# Fitting a minibinder around a tyrosine on an MnmC-like methyltransferase

A tyrosine in a surface loop sits at the center of this site, offering a ring to pack against and a hydroxyl for hydrogen bonding. It belongs to an MnmC-like methyltransferase domain-containing protein from Bacteroidota, the target for a 65-residue minibinder. Every structure and binding outcome described here was computed, not measured.

Target sequence: MKIKIVETDDGSHSLFIRELDESYHSMFGAVNESNHVFINAGLNILPNTIKIINLLEIGFGTGLNALLTFLNCKKKQTRVNYYSIEPYPLLSEIYEQLNYPEILGKRNIREIFIQMHKSEWNTEVNLNKYFSLKKMKEKLESINLPSDFYHLVYFDAFAPDVNPELWVQDIFDKIYVSMITDGVFVTYSAKGAVRRNLQKSGFRVERIPGPKGKREMLRAVKT

Starting binder: DEFLEELRELVLEYIKPEHIADALDLIARYGKTGSKKYHLIVLFQYAQNNDAGYERLRRIVKKYS

Predicted starting complex, target first:
């Protein structure tokens, strides 16, 4: 395979493109980072009084965040309606080789993981009573989002130096309008420009402890 | 713009029909935004199943780096 599947520090896979010296996930642990940033700092901080969460993901990518959220929504006893924006889906030859089901050690989750990748685009698919998935094959720059709808945003685009066009004021304004009051936005980046752009959109922004390999991450709340 | 034209030629010759429209869209957006790495990440994925296409992309990237 020309794109390399590589093992990160927690044994979970990332994708490495030698010609660009770029990877999809942190080499300090793909599962560890996604759990820290999106599950622990995001999903798990929402009040237990919220029984149905509308969740927007920027970048379906490897499907890791969707899989982790699926595994956690039953434990939380919370219904998650998962919406993911991905203009350029990962090829089946690549996602079929990822070891996230086996790393997470749960029975029969490989079938769920493959189903997430193979599910019909632009269609809401119920995976169980706690989780639905809608993958939207669209560009974040041009998609129309509902107003005052999302409780939680996973902003997992490639880094600002890799894909700077997604880390701009107009994008954060669009996401801000789409979120409910007290909605939560989480991202792995703690860059000052990202923080300032989020603040300009109207978010209250926190710098919080980052995952392994990063000192800080950002959590933003629509007030 | 020699770089973008070489990328277009690569796409039309080597990329699977189901990905050509997306690949051409990527190239068109690259010329507007200058976000080299992201667009190349996606093109390398689309070329993954064609050895000649992948090698051509590798040479184009090296030539204009």
């Amino acid at each position: 395979m020309k794109i390399k599947i590589v093992e990160t520090d927690d044994g979970s896979h990332s994708l490495f493109i030698r010609e660009l010296d770029e990877s999809y996930h942190s080499m300090f642990g793909a599962v560890n980072e996604s759990n820290h940033v999106f599950i622990n700092a995001g999903l798990n901080i929402l009040p237990n009084t919220i029984k149905i969460i509308n969740l927007l993901e920027i970048g379906f990518g490897t499907g890791l965040n969707a899989l982790l959220t699926f595994l956690n929504c039953k434990k939380k006893q919370t219904r998650v309606n998962y919406y993911s924006i991905e203009p350029y889906p990962l090829l089946s030859e690549i996602y079929e080789q990822l070891n996230y089901p086996e790393i997470l050690g749960k029975r029969n989750i490989r079938e769920i993981f493959i189903q997430m990748h193979k599910s019909e685009w632009n269609t809401e698919v119920n995976l169980n009573k706690y989780f639905s998935l809608k993958k939207m094959k669209e560009k974040l720059e041009s998609i129309n989002l509902p107003s005052d709808f999302y409780h939680l945003v996973y902003f997992d685009a490639f880094a600002p130096d890799v894909n700077p066009e997604l880390w701009v004021q107009d994008i954060f304004d669009k996401i801000y309008v789409s979120m409910i009051t007290d909605g939560v936005f989480v991202t792995y980046s703690a860059k000052g420009a990202v923080r300032r752009n989020l603040q300009k959109s109207g978010f209250r922004v926190e710098r919080i402890p980052g995952p392994k390999g990063k000192r800080e991450m950002l959590r933003a709340v629509k007030t | 713009d020699e770089f973008l034209e070489e990328l277009r030629e690569l796409v039309l010759e080597y990329i699977k029909p189901e990905h050509i429209a997306d690949a051409l869209d990527l190239i068109a957006r690259y010329g507007k935004t200058g976000s080299k790495k992201y667009h190349l990440i996606v093109l390398f994925q689309y070329a993954q199943n064609n050895d000649a296409g992948y090698e051509r992309l590798r040479r184009i990237v090296k030539k204009y780096s």

That tyrosine, target Tyr88, met the binder's second and third helices. The third also covered the target's hydrophobic Ile17, Leu20 and Phe158, while the fourth reached its N-terminus. Each candidate was made from, and compared with, the best design so far, called the template.

## 1. K16A, Q48R, D51E

These changes reduced predicted binding. Binder Asp51 had formed a salt bridge with target Lys2, whereas the longer Glu51 only packed against it, so reach may matter as well as charge. Arg48 kept its predecessor's backbone hydrogen bonds, and Ala16 gave up a marginal contact.

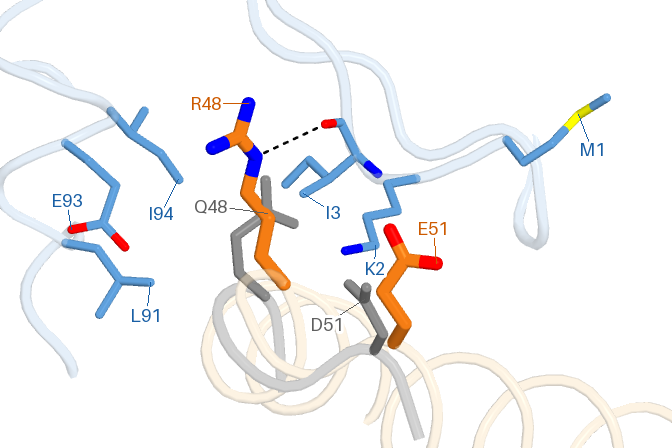
Q48R and D51E near target Lys2, Ile3 and Ile94, with old side chains gray, new ones orange and target residues blue. Only one of the repeated predictions is pictured each time, with dashes for its possible hydrogen bonds; a bond that most other predictions lack is treated as absent in the text.

## 2. D22Y, N49Q, Y54F

This candidate was a poorer predicted binder. Each change traded a polar interaction for packing. Binder position 22 lost its salt bridge to target Lys137, position 49 its hydrogen bond to Glu93, and position 54, stripped of its hydroxyl, its hydrogen bond to Glu19.

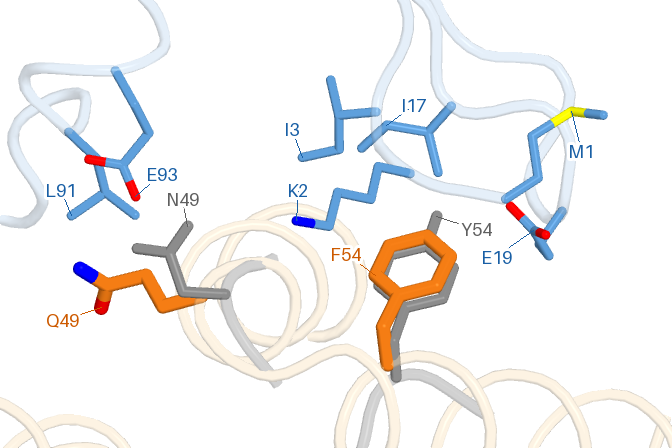
Y54F and N49Q near target Lys2, Glu19 and Glu93.

## 3. D25N, Q45E, Q48K

Predicted binding was greatly reduced, and no reliable complex emerged. Binder Asp25 had paired with target Lys139, which requires a charge. Gln45 had hydrogen-bonded to the backbone of target Pro89 and Leu91, and glutamate lacks its amide donor, a plausible further cost.

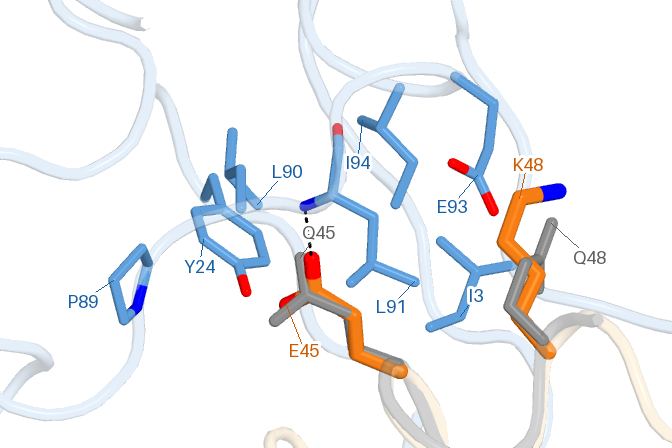
Q45E and Q48K near target Ile3, Pro89 and Leu91.

## 4. L26M, Q45V, Y54P

This combination was predicted to be very harmful and left the docking uncertain. Valine cannot make the side-chain hydrogen bonds of binder Gln45. Proline removed the ring lying against target Lys2 and Glu19, and may have disrupted the fourth helix.

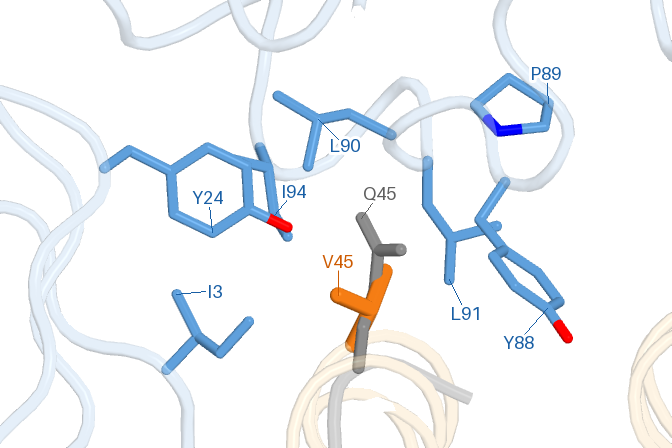
Q45V near target Pro89, Leu90 and Leu91.

## 5. H19N, L26A, R58E

Predicted binding improved, and this candidate became the template. The smaller Ala26 still touched target Tyr88, and binder Tyr46 gained packing on Leu91 as Asn19 drew away from it. Less bulk may have allowed closer seating. Glu58 put a like charge beside target Glu19, so its contacts do not explain the gain.

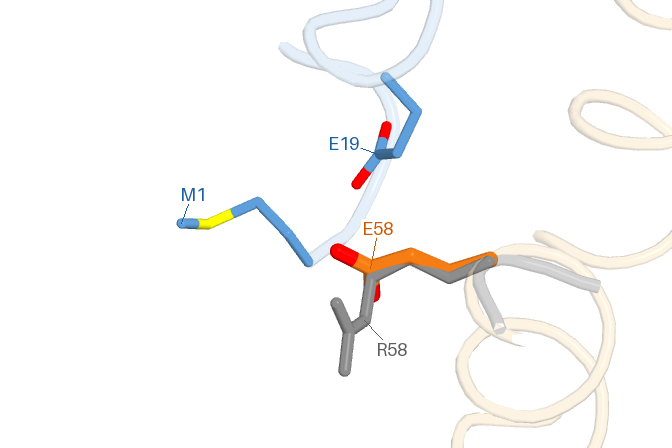
R58E near target Met1 and Glu19.

## 6. K37P, H39L, F44G

Predicted binding was essentially unchanged, and the template stayed. Binder position 37 lost its salt bridge to target Glu22, and Gly44 abandoned the packing on Ile17, Glu19 and Leu20. New contacts from binder Tyr30 to target Tyr88 and Glu141 may have compensated.

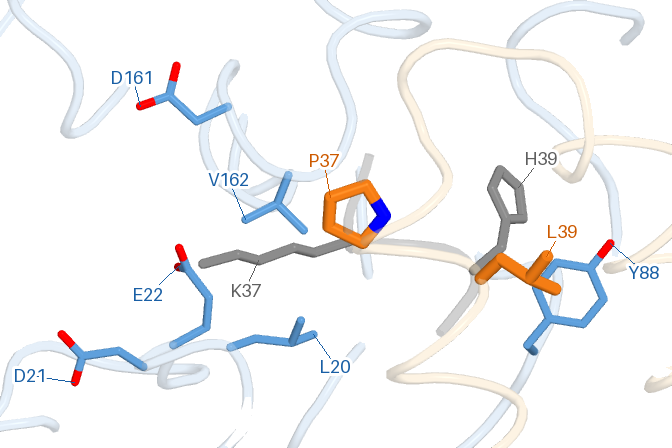
K37P and H39L near target Glu22, Tyr88 and Val162.

## 7. K36H, Y38F, Y46W

The result was a much poorer predicted binder. Phe38 and Trp46 kept the partners of the tyrosines they replaced, and His36 only grazed target Val162. Binder Asp22 and Ala26, however, lost their packing on target Tyr88, perhaps displaced by the bulkier tryptophan.

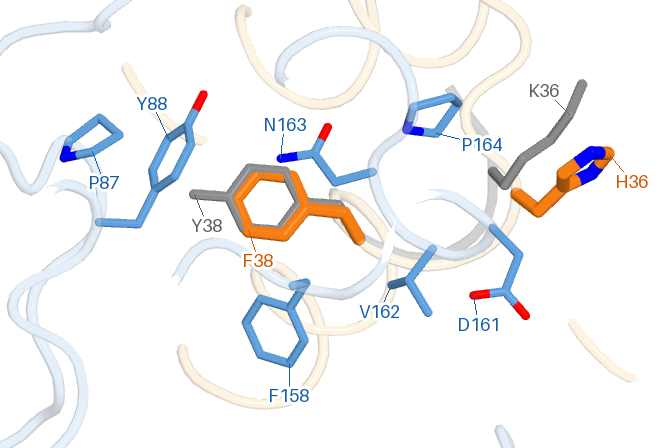
Y38F and K36H near target Tyr88, Phe158 and Val162.

## 8. F3Y, H39Y

This pair was predicted to be helpful and was carried into the template. Binder His39 had only brushed target Tyr88, but the larger Tyr39 packed against it, and Ser35 gained a hydrogen bond to the backbone of target Glu165. Position 3 stayed off the interface, making H39Y the likelier contributor, though it was not tested alone.

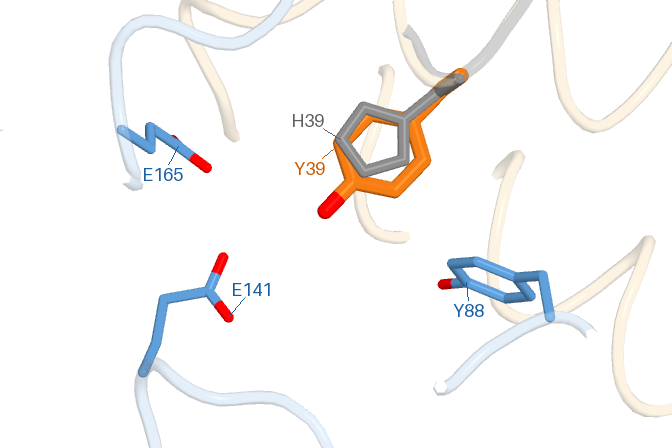
H39Y near target Tyr88, Glu141 and Glu165.

## 9. D22N, T33K, Y46G

Predicted binding fell sharply, with no trustworthy pose. The changes removed the charge that paired with target Lys137, the threonine that hydrogen-bonded to Glu165, and the ring spanning Tyr88 and Leu91. Any of these could have mattered.

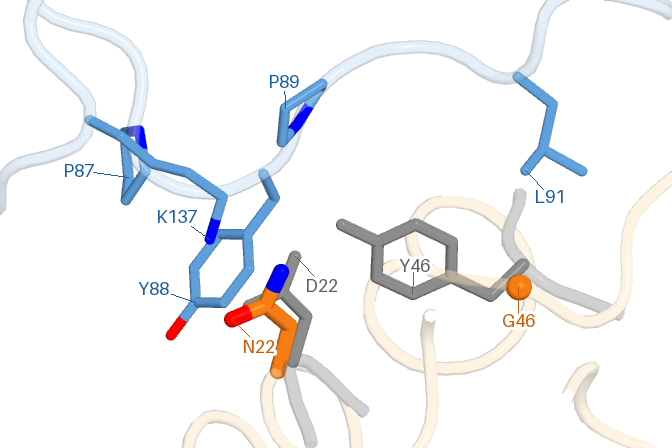
D22N and Y46G, overlaid on the template's pose, near target Tyr88, Leu91 and Lys137.

## 10. A26Q, Q48N

These changes greatly reduced predicted binding. Gln26 added a hydrogen bond to target Tyr88, but binder Tyr39 lost its packing there, suggesting crowding. The shorter Asn48 no longer reached target Ile94.

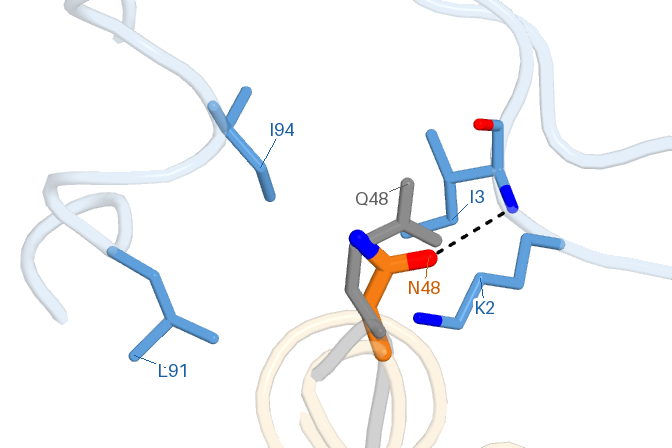
Q48N near target Lys2, Ile3 and Ile94.

## 11. D22H, A26N, R29I

This candidate was a far poorer predicted binder and could not be placed reliably. Binder Asp22 and Arg29 had formed salt bridges with target Lys137 and Glu141, respectively, and neither replacement offered a matching charge. Asn26 also added bulk beside target Tyr88.

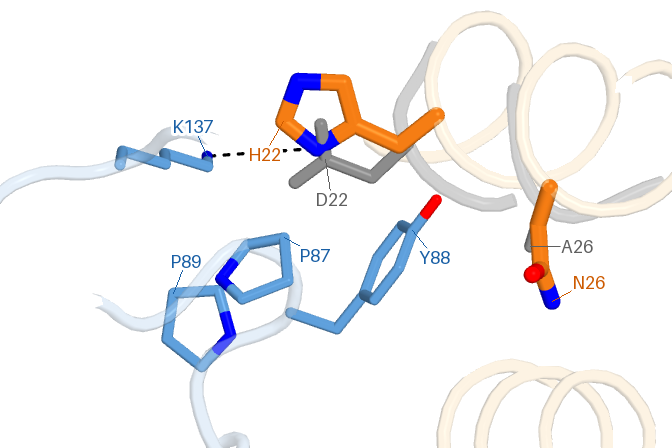
D22H and A26N near target Tyr88 and Lys137.

## 12. T33I, V42M, F44H

The trio was predicted to be very harmful. Met42 reached target Phe158, and His44 still covered Ile17 and Leu20. But Ile33 could not hydrogen-bond to target Glu165, and binder Ser35 lost its bonds to Asn163 and the Glu165 backbone, suggesting a loosened loop.

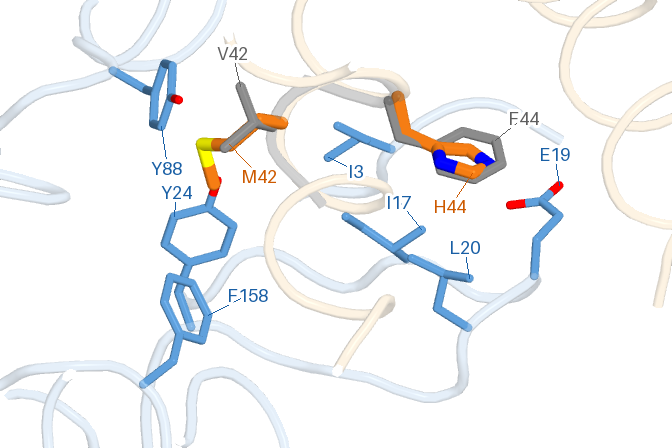
F44H and V42M near target Ile17, Leu20, Tyr88 and Phe158.

## 13. D22E, S35G, F44V

Predicted binding dropped steeply. Glu22 preserved the salt bridge to target Lys137 but stopped packing on Tyr88. Gly35, lacking serine's hydroxyl, let go of target Asn163 and Glu165, while Val44 lost Leu20 and touched Lys2 and Ile3 instead.

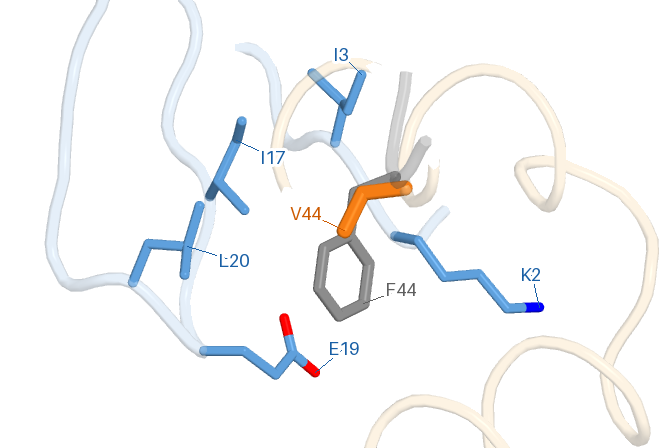
F44V near target Ile3, Ile17 and Leu20.

## 14. A23G, A28E, G31A

These changes improved predicted binding and joined the template. None of these second-helix positions made steady target contact before or after. Yet binder Ser35 and Tyr39 gained hydrogen bonds to target Glu165, and Thr33 packed against it. A subtle repositioning of the following loop is one possible explanation.

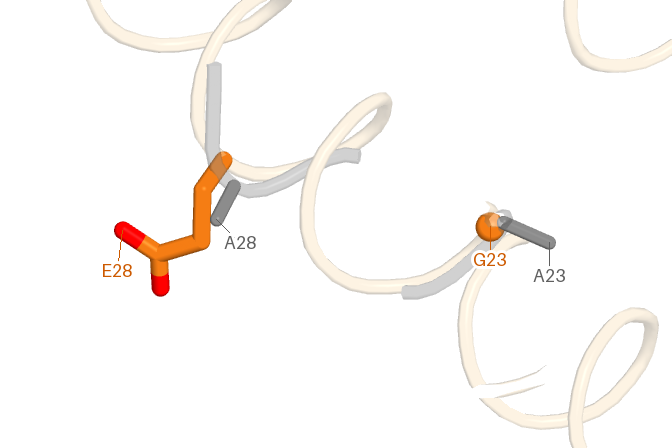
A23G and A28E, with no target residue close enough to be drawn.

## 15. F44L, Y46N, E58L

This was a much poorer predicted binder, even though Leu58 removed the like charge beside target Glu19. Leu44 touched only target Leu20, and Asn46 lost both Tyr88 and Leu91. Since an earlier candidate tolerated Gly44, losing binder Tyr46 seems the likelier cause.

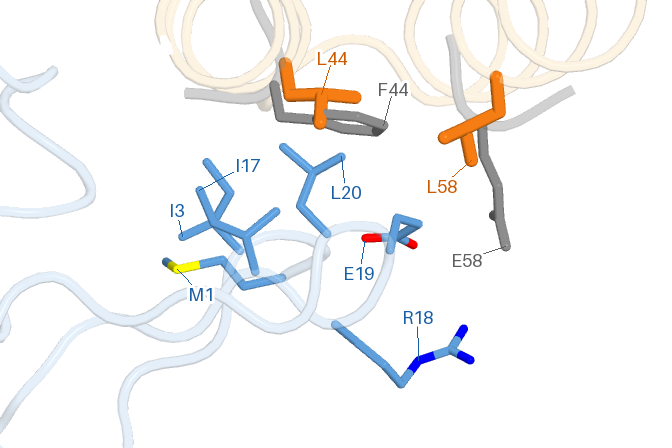
F44L and E58L near target Ile17, Glu19 and Leu20.

## 16. A26F, S35I, Y54L

Predicted binding was greatly reduced. Phe26 and Ile35 made no steady target contact, and Leu54 kept only target Lys2, losing tyrosine's hydrogen bonds to Glu19 and the Ile3 backbone. Binder Leu12 and Ile15 now touched target Tyr88, suggesting that the binder had docked differently.

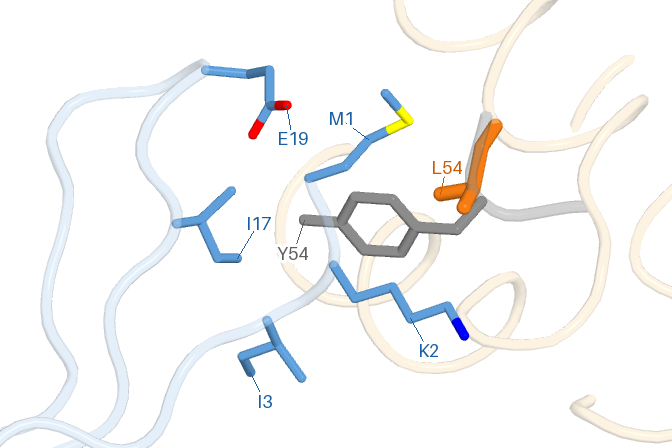
Y54L near target Lys2, Ile3 and Glu19.

## 17. K16F, D22Y, R29L

These changes were predicted to be very harmful. Binder salt bridges disappeared from position 16 to target Glu93, from 22 to Lys137, and from 29 to Glu141 and Glu165. Tyr22 added packing on target Pro89 and a hydrogen bond to Lys137, apparently too little in exchange.

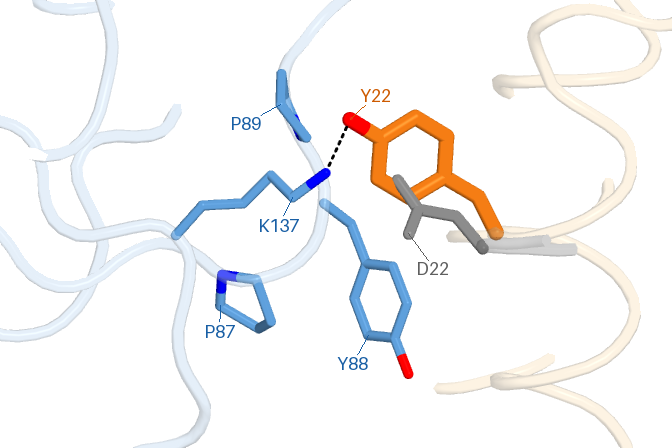
D22Y near target Tyr88, Pro89 and Lys137.

## 18. Y38L, Y39W, D51N

Predicted binding declined sharply. Leu38 lost the ring's contacts with target Tyr88 and Val162. Trp39 still packed on Tyr88 but, having no hydroxyl, lost the bond to Glu165. Neutral Asn51 reduced the salt bridge with target Lys2 to a hydrogen bond.

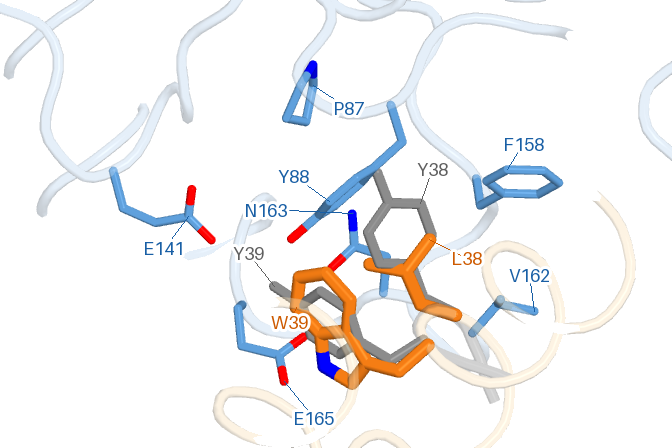
Y38L and Y39W near target Tyr88, Val162 and Glu165.

## The best design

Candidate 14 was the best overall, a far better predicted binder than the start, with a confidently modelled interface. It carried F3Y, H19N, A23G, L26A, A28E, G31A, H39Y and R58E.

Final binder: DEYLEELRELVLEYIKPENIADGLDAIERYAKTGSKKYYLIVLFQYAQNNDAGYERLERIVKKYS

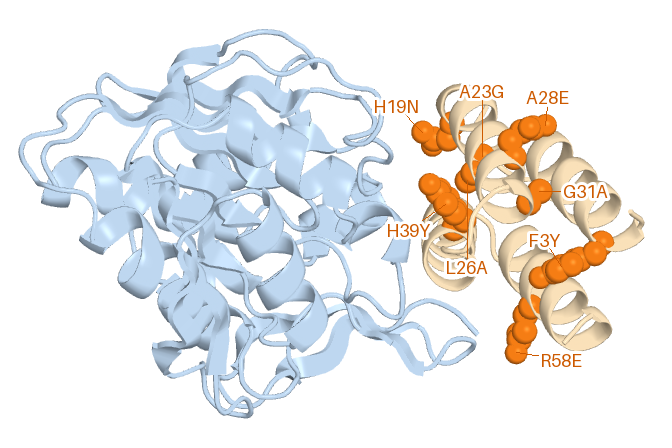
The final complex, with the target pale blue, the binder pale orange and side chains that differ from the start as orange spheres.

## What this target wants

Changes always came in groups, so preferences at single positions are inferences. The predictions favor enclosing target Tyr88 with binder tyrosines at 38, 39 and 46, a compact Val42 and a small Ala26. Nearby, binder Ile41 covers the hydrophobic patch of target Ile17, Leu20 and Phe158.

Around this core, the predictions favor matched charges: binder Asp22, Asp25 and Asp51 against target Lys137, Lys139 and Lys2, binder Arg29 against Glu141 and Glu165, and binder Lys16 against Glu93. They also favor hydroxyls at binder 33, 35 and 39 for target Glu165, and Tyr54 for Glu19. Glutamines at binder 45 and 48 hydrogen-bond to the target's backbone.

The models argue against adding bulk at binder position 26, lengthening or neutralizing those aspartates, shrinking the tyrosines, or replacing the loop's hydroxyls with hydrophobic groups. Binder Lys37 and Phe44 looked more negotiable, since one candidate lost both with predicted binding about the same.